The target is the sulfur carrier subunit of molybdopterin synthase from Gammaproteobacteria. Its site comprises a largely hydrophobic strand surface, a polar helix and neighbouring loops, including the C-terminal tail. The binder is an antibody Fv, numbered sequentially along each chain. Every structure and every effect on binding described here comes from computation, not from experiment.

Target sequence: MIKVLFFARVRDQVGCNELEVELPDTVSNVGAFTDLLKSRNQACRDALSNPNILVAVNQEMASSQTTVEDGDEIAYFPPVTGG

Starting design: VH: QVQLVQSGAEVKKPGSSVKVSCKASGYSIRRDLIEWVRQAPGQGLEWMGIIFLLYNQIDYNQRFKGRVTITADESTSTAYMELSSLRSEDTAVYYCARSRYEHYYPLDLWGQGTLVTVSS VL: DIVMTQTPLSLSVTPGQPASISCRSSQSLRDLDRDRYLHWYLQKPGQSPQLLIYEVSNRASGVPDRFSGSGSGTDFTLKISRVEAEDVGVYYCMQALQGPFTFGQGTKLEIK

In silico complex, binder last:
């Protein structure tokens, strides 16, 4: 299970501040995991398709290539002054 | 009780630097933001910059063009603002304030202010 | 930069009378069909500023219900239904839609 956190306008677009999502064996990085979230519903697609959204894994800034493992915490948030 | 406590007043010469501290007392600031705002005598409020302590994400008012540096030390719950190449027009009260990310950046807790006087 | 313009810059009010302060932004503060990035502060004489209203219309903790905020787009208003002596000070609006965050010039409220 991955714990997913949403902040600020991302939280409002998605409609919740957190989710728990089962991690498929085929999903191993942030890019693939974000695509998984986008496939859930229109709200996630809209929120996470914004190229300015930042992501962190276990409280460290991440990129699309950053490894994701079962039990990780992944946060999505806007830039501190551009959101 | 929850508060932000700033370092004491300073008198500085033009061309020098000042570093103001802002310590959170009575709570953890790990998931909050700290913003810095100054107020020249008899003047309004001027935003200087922001730090998201947890992720060390920082942005500045470009008006200061690299003269301002904002840092934080999570282990002491303390944020710092350093202003370099001081000029007389930098004479002001400098505030730190807690920003609420989830409410779109209202400053809901303010430090007591630090008077910095720059005199030639 | 987004410029915030307050009117009036000074206001003298008889106790018990209403007061209204206008704040206008140089561009719309609307995002996702909502106005959320506008906040109001009160700086009482000799004190640090304190949060009064956040997200246009929400009163901060401990703020009396005689204070209300409203507005949208570029035009925002703070109202005090009945001014009291403790309301004296300088009122500031602030936009936090985009950096640099900016304040209005302030409106000084005095008791007449």
């Amino acid at each position: 299970m991955i714990k997913v956190l949403f902040f600020a306008r991302v939280r409002d677009q998605v409609g919740c501040n957190e989710l728990e999502v089962e991690l498929p064996d085929t999903v191993s990085n942030v890019g693939a995991f974000t695509d998984l979230l986008k496939s859930r519903n229109q709200a996630c697609r809209d929120a996470l398709s914004n190229p300015n959204i930042l992501v962190a894994v276990n409280q460290e800034m991440a990129s699309s290539q950053t490894t994701v493992e079962d039990g990780d915490e992944i946060a999505y948030f806007p830039p501190v002054t551009g959101g | 009780q929850v508060q932000l406590v700033q370092s004491g007043a300073e008198v500085k010469k033009p061309g020098s630097s000042v570093k103001v501290s802002c310590k959170a007392s009575g709570y953890s600031i790990r998931r909050d933001l700290i913003e810095w705002v100054r107020q020249a005598p008899g003047q309004g409020l001027e935003w200087m910059g922001i730090i998201f302590l947890l992720y060390n994400q920082i942005d500045y008012n470009q008006r200061f063009k690299g003269r301002v540096t904002i840092t934080a030390d999570e282990s002491t719950s303390t944020a710092y603002m350093e202003l370099s190449s001081l000029r007389s027009e930098d004479t002001a009260v400098y505030y730190c304030a807690r920003s609420r990310y989830e409410h779109y950046y209202p400053l809901d807790l303010w430090g007591q202010g630090t008077l910095v006087t720059v005199s030639s | 930069d987004i410029v915030m313009t307050q009117t009036p810059l000074s206001l003298s009010v008889t106790p018990g009378q209403p007061a209204s302060i206008s704040c206008r932004s140089s561009q719309s503060l609307r995002d996702l069909d909502r106005d959320r990035y506008l906040h109001w502060y009160l700086q009482k004489p000799g004190q640090s500023p304190q949060l009064l209203i956040y997200e246009v219309s929400n009163r901060a903790s401990g703020v009396p219900d005689r204070f209300s905020g409203s507005g949208s787009g570029t035009d925002f208003t703070l109202k005090i239904s009945r001014v009291e002596a403790e309301d004296v000070g300088v009122y500031y609006c602030m936009q936090a839609l985009q950096g640099p965050f900016t304040f209005g010039q302030g409106t000084k409220l005095e008791i007449k």

In the starting model, heavy-chain loops cover target Phe7, Gln59, Met61 and Phe77. Both chains meet the helix around target Arg9 and Asp12, and the tail at target Val80 and Thr81. Each round is compared with the working design, the best so far.

Round 1. What does light-chain p.Gln98Ser, in CDR-L3, do?

Result: Predicted affinity stays about the same. Glutamine and serine both only graze target Thr81, so there seems little to gain or lose. The mutation is not kept.

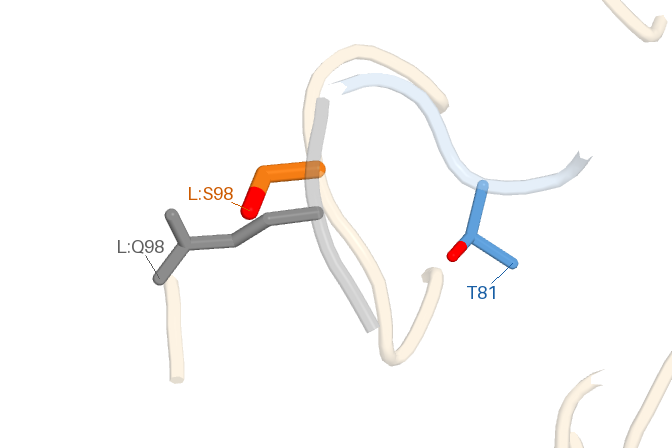
Light-chain p.Gln98Ser beside target Thr81, with the old side chain gray, the new one orange and the target blue. Each close-up shows one of several predicted models, with close polar atoms joined by dashes; the text counts only contacts that most of the models share.

Round 2. How does light-chain p.Phe101Leu, also in CDR-L3, fare?

Result: There is no clear change in predicted affinity. The smaller leucine loses the ring's contact with target Thr81, and heavy-chain Leu33 leaves target Val80. A new salt bridge between heavy-chain Arg31 and target Glu73 may compensate. Phenylalanine stays.

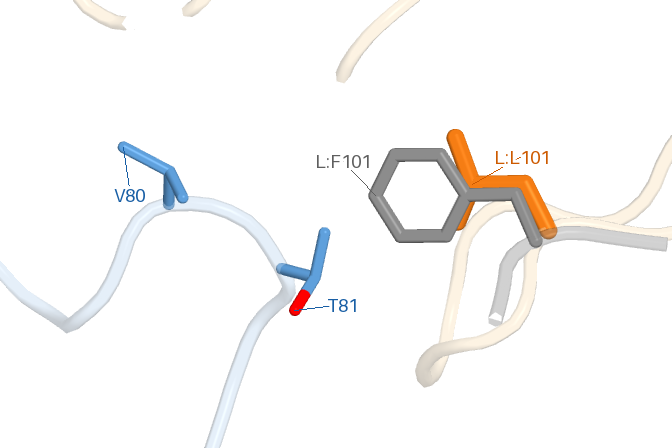
Light-chain p.Phe101Leu with target Val80 and Thr81.

Round 3. What follows from light-chain p.Leu32Gln in CDR-L1?

Result: Predicted affinity holds level. Leucine lies against target Arg9 and Gln13, whereas glutamine keeps only Gln13, suggesting that this packing against Arg9 matters little. The working design is unchanged.

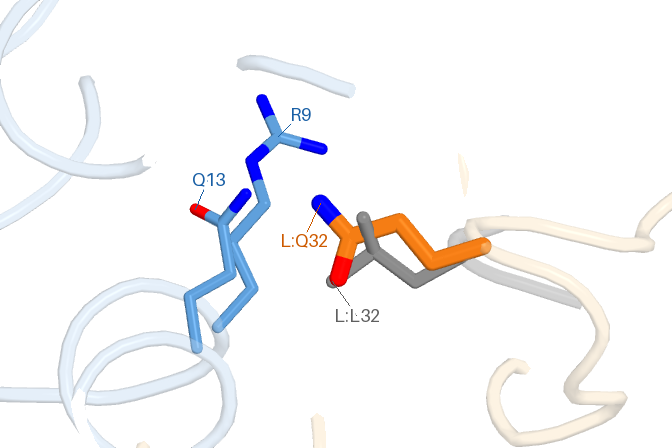
Light-chain p.Leu32Gln with target Arg9 and Gln13.

Round 4. What happens with heavy-chain p.Gln57Trp in CDR-H2?

Result: Predicted affinity is much as before. Glutamine touches target Met61, and the larger tryptophan also reaches target Leu54, Pro79 and Val80. Contacts around the tail shuffle, however: target Val80 gains heavy-chain Trp47 and light-chain Gly99 and Phe101, but loses heavy-chain Leu33 and Phe52. Gains and losses may cancel, and the mutation is dropped.

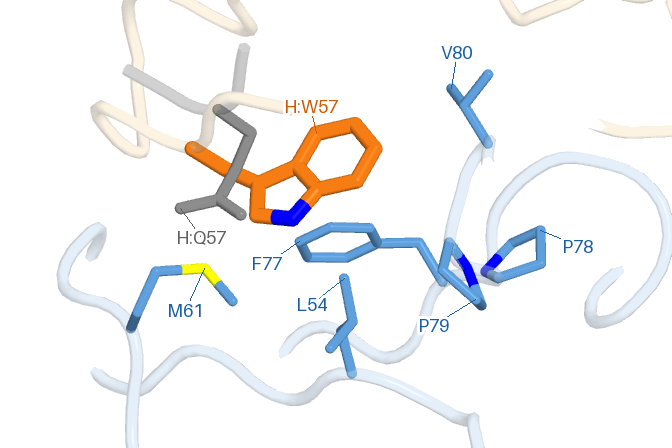
Heavy-chain p.Gln57Trp with target Leu54, Met61 and Phe77 through Val80.

Round 5. What is the effect of light-chain p.Tyr37Phe in CDR-L1?

Result: The predicted affinity hardly moves. Tyrosine merely brushes target Arg9, and without the hydroxyl the ring makes no lasting target contact. Tyrosine is retained.

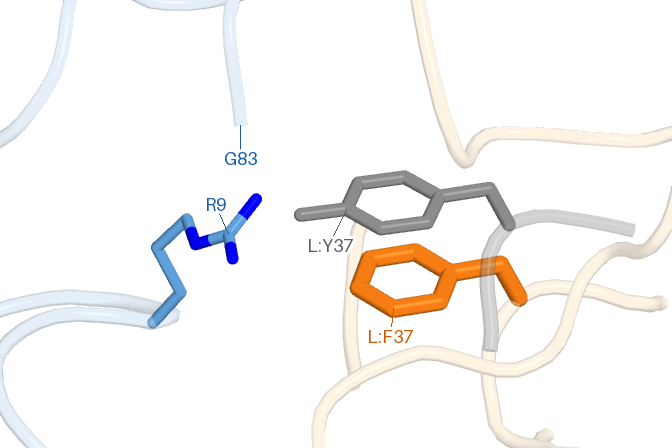
Light-chain p.Tyr37Phe with target Arg9 and Gly83.

Round 6. How does heavy-chain p.Phe52Trp/p.Glu102Asn, in CDR-H2 and CDR-H3, compare?

Result: Predicted affinity increases greatly, and both mutations enter the working design. Phenylalanine meets only target Val80, while tryptophan extends to target Phe7 and Phe77. Asparagine preserves glutamate's backbone hydrogen bond to target Arg11, rests against that residue and adds a hydrogen bond to the backbone of target Ala8. Heavy-chain Tyr55 trades target Met61 for Phe7 and Ala75, and heavy-chain Gln57 reaches target Phe77.

The broader ring plausibly covers the aromatic patch better, and the amide can donate a hydrogen bond where a carboxylate cannot. Neither mutation is tested alone, so the credit belongs to the pair.

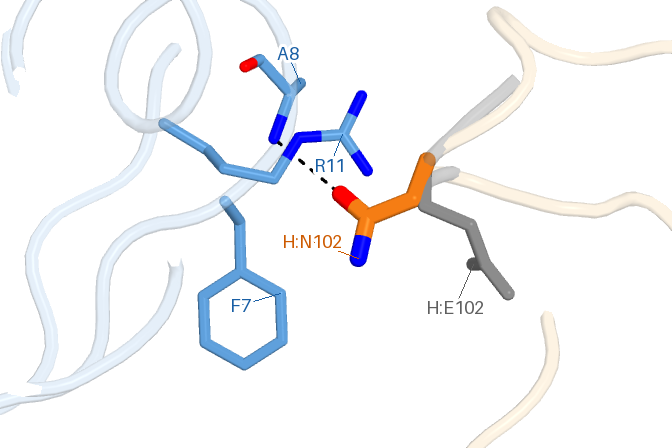
Heavy-chain p.Glu102Asn with target Phe7, Ala8 and Arg11.

Round 7. What comes of heavy-chain p.Asp59Leu/light-chain p.Leu32Lys, in CDR-H2 and CDR-L1?

Result: Predicted affinity decreases sharply, and the pair is discarded. Beforehand, the aspartate hydrogen-bonds to target Thr81 and the leucine touches target Arg9 and Gln13. The mutant cannot be placed reliably on the target, so its contacts are unknown. Losing the hydrogen bond or putting a positive charge near target Arg9 could each be responsible.

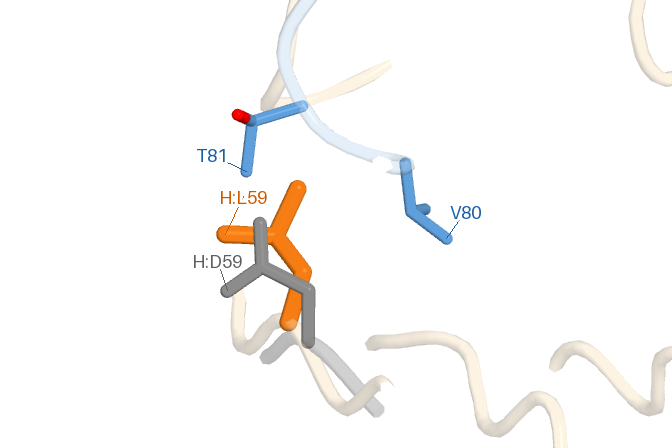
Heavy-chain p.Asp59Leu with target Val80 and Thr81.

Round 8. What does heavy-chain p.Asn56Arg do in CDR-H2?

Result: Predicted affinity is essentially unchanged. Asparagine has no stable target contact, while arginine forms a salt bridge with target Glu60 and a hydrogen bond to the backbone of target Gln59. The cost of ordering and desolvating a long charged side chain may offset these bonds. It is not carried forward.

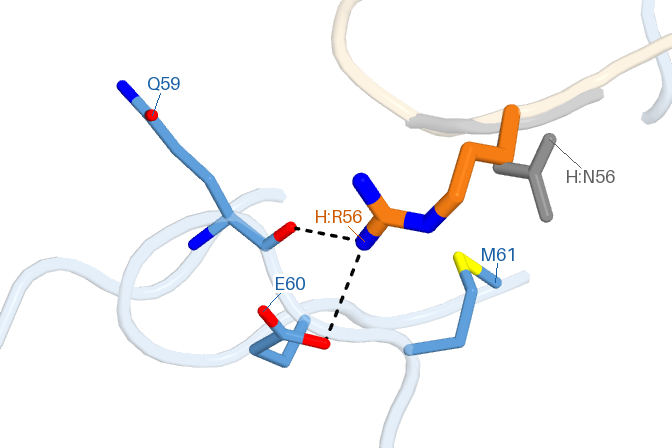
Heavy-chain p.Asn56Arg with target Gln59, Glu60 and Met61.

Round 9. How does the design respond to heavy-chain p.Ile50His/light-chain p.Leu97Glu, in CDR-H2 and CDR-L3?

Result: Predicted affinity decreases. Histidine keeps isoleucine's contact with target Val80 and adds Thr81, but heavy-chain Leu33 loses Val80. The light-chain leucine skims target Thr81 and Gly82, and glutamate skims only Gly82. More polar groups may suit the surroundings of the tail poorly, though the two effects cannot be separated. Neither is kept.

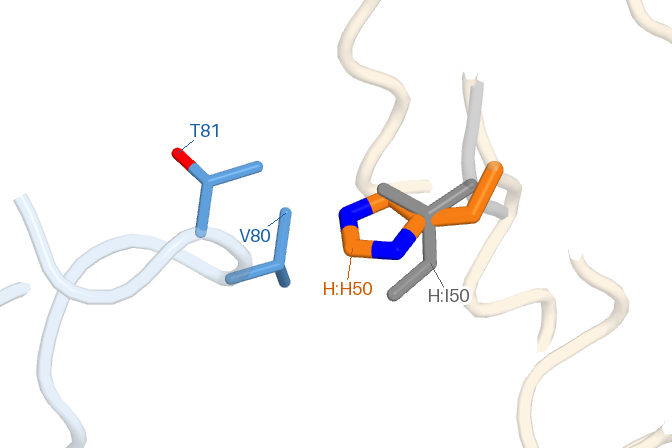
Heavy-chain p.Ile50His with target Val80 and Thr81.

Round 10. What follows from heavy-chain p.Pro106Gln in CDR-H3?

Result: Predicted affinity increases, and glutamine joins the working design. Neither residue makes a persistent target contact, so the effect appears indirect, perhaps through freeing the loop from proline's backbone constraint. Packing appears between heavy-chain Tyr104 and target Asp12, and between light-chain Asp31 and target Arg9. Meanwhile, heavy-chain Leu33 and Trp52 leave target Val80, and heavy-chain Tyr104 leaves target Ala8.

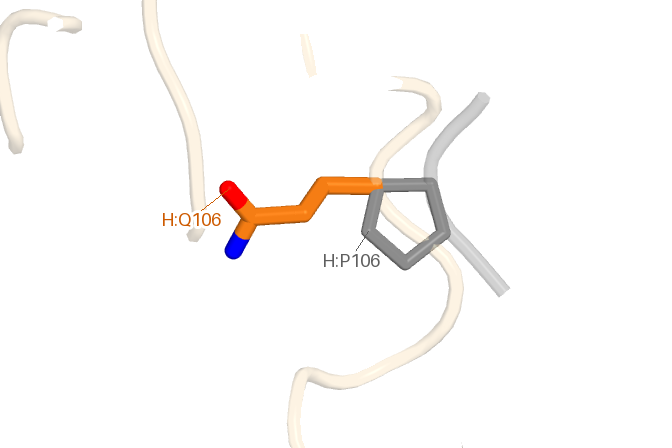
Heavy-chain p.Pro106Gln, with no target residue near enough to draw.

Round 11. What happens with heavy-chain p.Tyr101Asp/p.Asn102Leu in CDR-H3?

Result: The pair decreases predicted affinity and is dropped. Tyrosine lies against target Phe7, Ala8, Phe77, Pro78 and Val80 and hydrogen-bonds to the Pro78 backbone, whereas aspartate only grazes target Arg11. Leucine retains asparagine's contact with target Phe7 but loses the hydrogen bonds to target Ala8 and Arg11. These losses probably outweigh gains elsewhere, including a salt bridge from light-chain Arg34 to target Asp12.

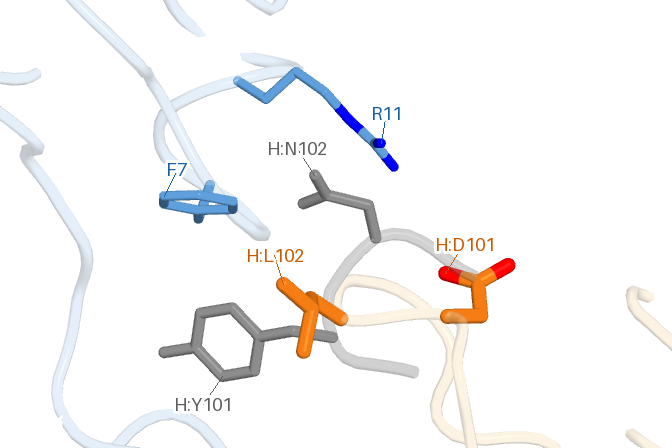
Heavy-chain p.Tyr101Asp/p.Asn102Leu with target Phe7 and Arg11, the old binder overlaid on the new pose.

Round 12. How does heavy-chain p.Leu54Lys, in CDR-H2, fare?

Result: Predicted affinity decreases, so leucine stays. Both side chains rest against target Gln59, and the contacts do not explain the difference. Partly burying a charge is one possible cost.

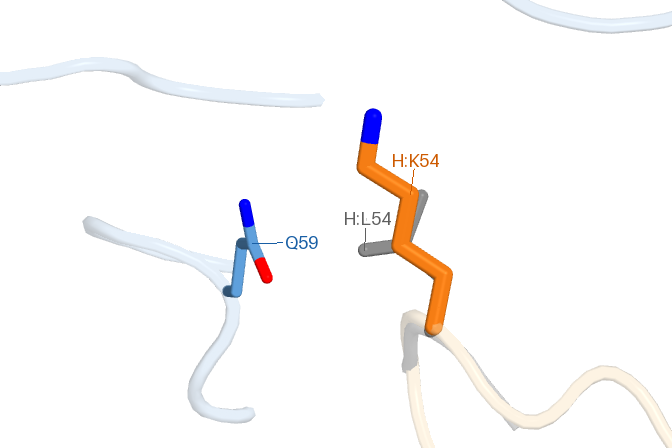
Heavy-chain p.Leu54Lys with target Gln59.

Round 13. What does heavy-chain p.Asn56Arg do now that heavy-chain Gln106 is present?

Result: Again, predicted affinity stays level. Arginine makes the same bonds to target Glu60 and the Gln59 backbone, both absent with asparagine. Added polar contacts need not bring a net benefit, and the mutation is left out.

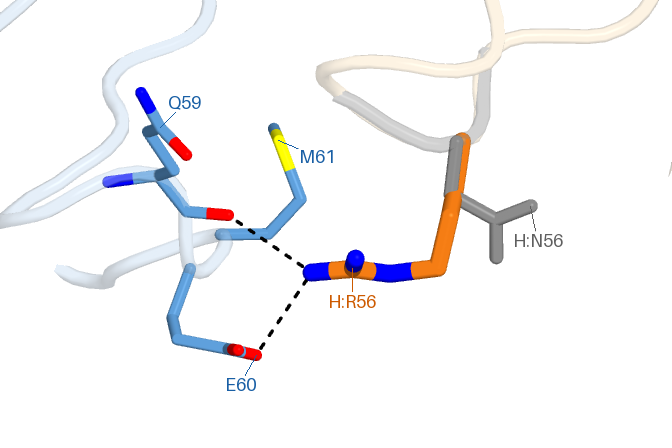
Heavy-chain p.Asn56Arg beside target Gln59, Glu60 and Met61.

Round 14. What is the effect of heavy-chain p.Tyr101Phe in CDR-H3?

Result: Little changes in predicted affinity. Phenylalanine preserves the ring's packing but lacks the hydrogen bond to the backbone of target Pro78, which therefore seems dispensable. The working design stays as it is.

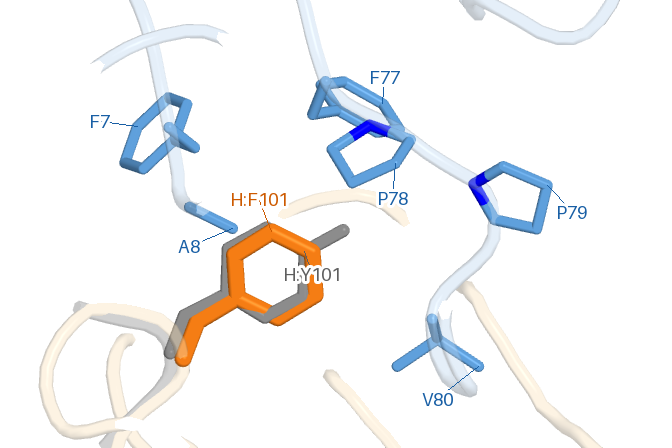
Heavy-chain p.Tyr101Phe with target Phe7, Ala8 and Phe77 through Val80.

Round 15. What comes of heavy-chain p.Leu33Met in CDR-H1?

Result: Predicted affinity is about the same. Methionine turns a glancing contact with target Val80 into firmer packing, and heavy-chain Tyr101 gains a hydrogen bond to the backbone of target Pro79. The contacts do not show why no benefit follows. Leucine remains.

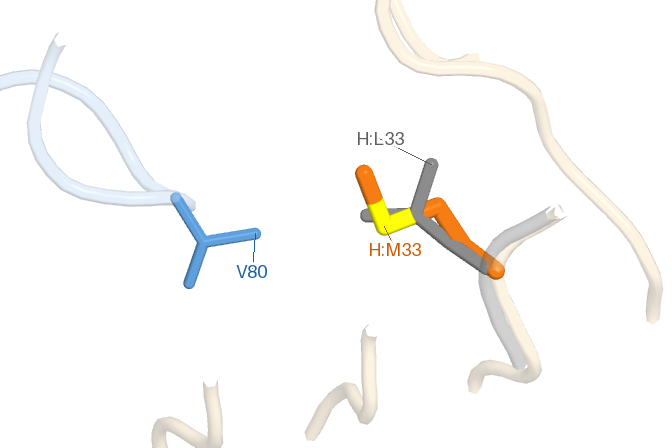
Heavy-chain p.Leu33Met with target Val80.

Round 16. How does heavy-chain p.Tyr101Ile, in CDR-H3, compare?

Result: This mutation increases predicted affinity and is adopted. Isoleucine keeps target Phe7 and Ala8 but gives up Phe77, Pro78 and Val80, while heavy-chain Trp52 regains target Val80. A compact hydrophobic residue may leave the tryptophan room to settle. That reading fits the neutral result for bulky phenylalanine, and also the decrease with the pair containing aspartate, which is small but charged.

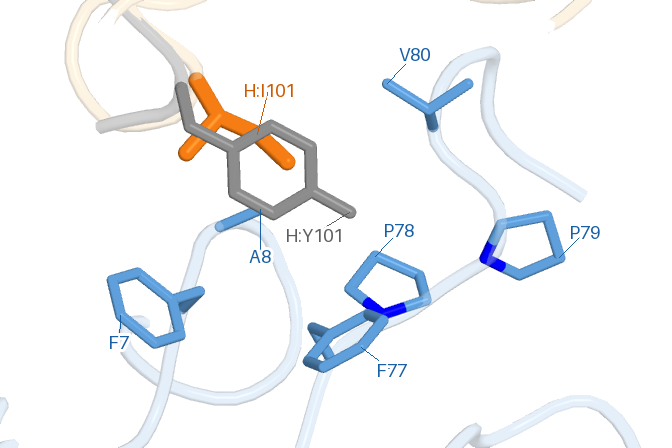
Heavy-chain p.Tyr101Ile with target Phe7, Ala8 and Phe77 through Val80.

Round 17. What happens with heavy-chain p.Tyr104His in CDR-H3?

Result: Predicted affinity shows no clear shift. Histidine keeps tyrosine's hydrogen bond and packing with target Asp12, but its hydrogen bond to target Arg11 goes, as does that from the heavy-chain Asn102 backbone. New packing of heavy-chain Asn102 against target Phe7, and of light-chain Arg36 against target Asp12, may compensate. Tyrosine stays.

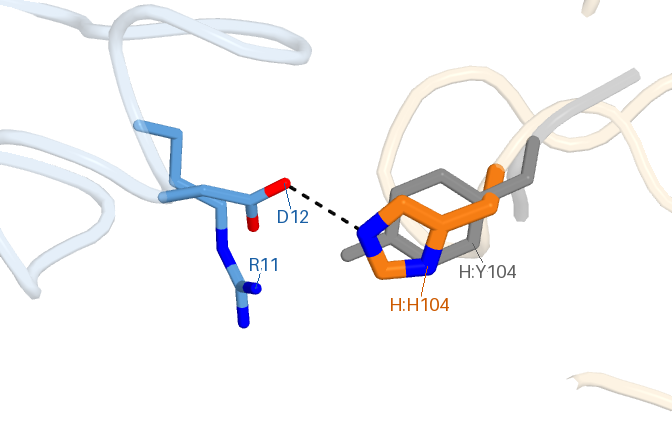
Heavy-chain p.Tyr104His with target Arg11 and Asp12.

The best design overall is that of round 16, carrying heavy-chain p.Phe52Trp/p.Tyr101Ile/p.Glu102Asn/p.Pro106Gln and an unchanged light chain. Its predicted affinity is far higher than at the start, and its interface is modelled with confidence.

Final design: VH: QVQLVQSGAEVKKPGSSVKVSCKASGYSIRRDLIEWVRQAPGQGLEWMGIIWLLYNQIDYNQRFKGRVTITADESTSTAYMELSSLRSEDTAVYYCARSRINHYYQLDLWGQGTLVTVSS VL: DIVMTQTPLSLSVTPGQPASISCRSSQSLRDLDRDRYLHWYLQKPGQSPQLLIYEVSNRASGVPDRFSGSGSGTDFTLKISRVEAEDVGVYYCMQALQGPFTFGQGTKLEIK

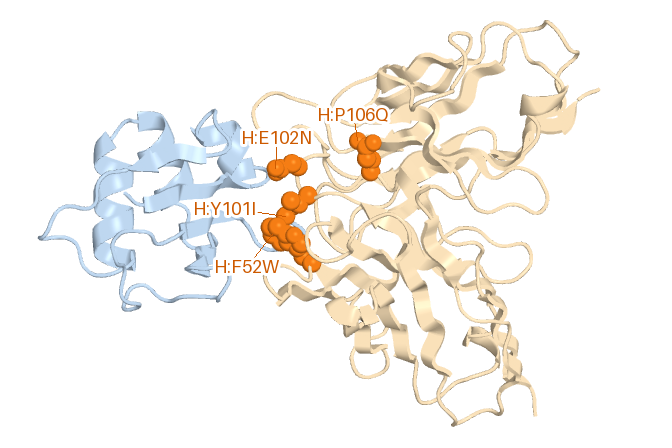
The whole final complex, with the target pale blue, the binder pale orange and side chains that differ from the start as orange spheres.

Over target Phe7, Ala8, Phe77 and Val80, the predictions favor hydrophobic side chains that fit together: aromatic heavy-chain Trp52 and Tyr55, with compact Ile101. At the helix they favor polar partners, with heavy-chain Asn102 bonding to target Ala8 and Arg11, and tyrosine or histidine at heavy-chain 104 bonding to target Asp12. The support for heavy-chain Trp52 and Asn102 comes from their joint introduction. Away from direct contact, glutamine is preferred to proline at heavy-chain 106.

The favored model also retains salt bridges from light-chain Asp31 to target Arg9 and from light-chain Arg36 to target Asp12. It holds the target's tail through heavy-chain Ile50, Asp59 and Tyr105 and the light-chain Gly99 backbone.

The predictions disfavor lysine in place of heavy-chain Leu54. Less specifically, since the evidence comes from paired mutations, they also disfavor putting charges in place of other hydrophobic interface residues and removing the hydrogen-bonding side chains at heavy-chain 59 and 102. Extra contacts at heavy-chain 33, 56 or 57 bring no predicted gain.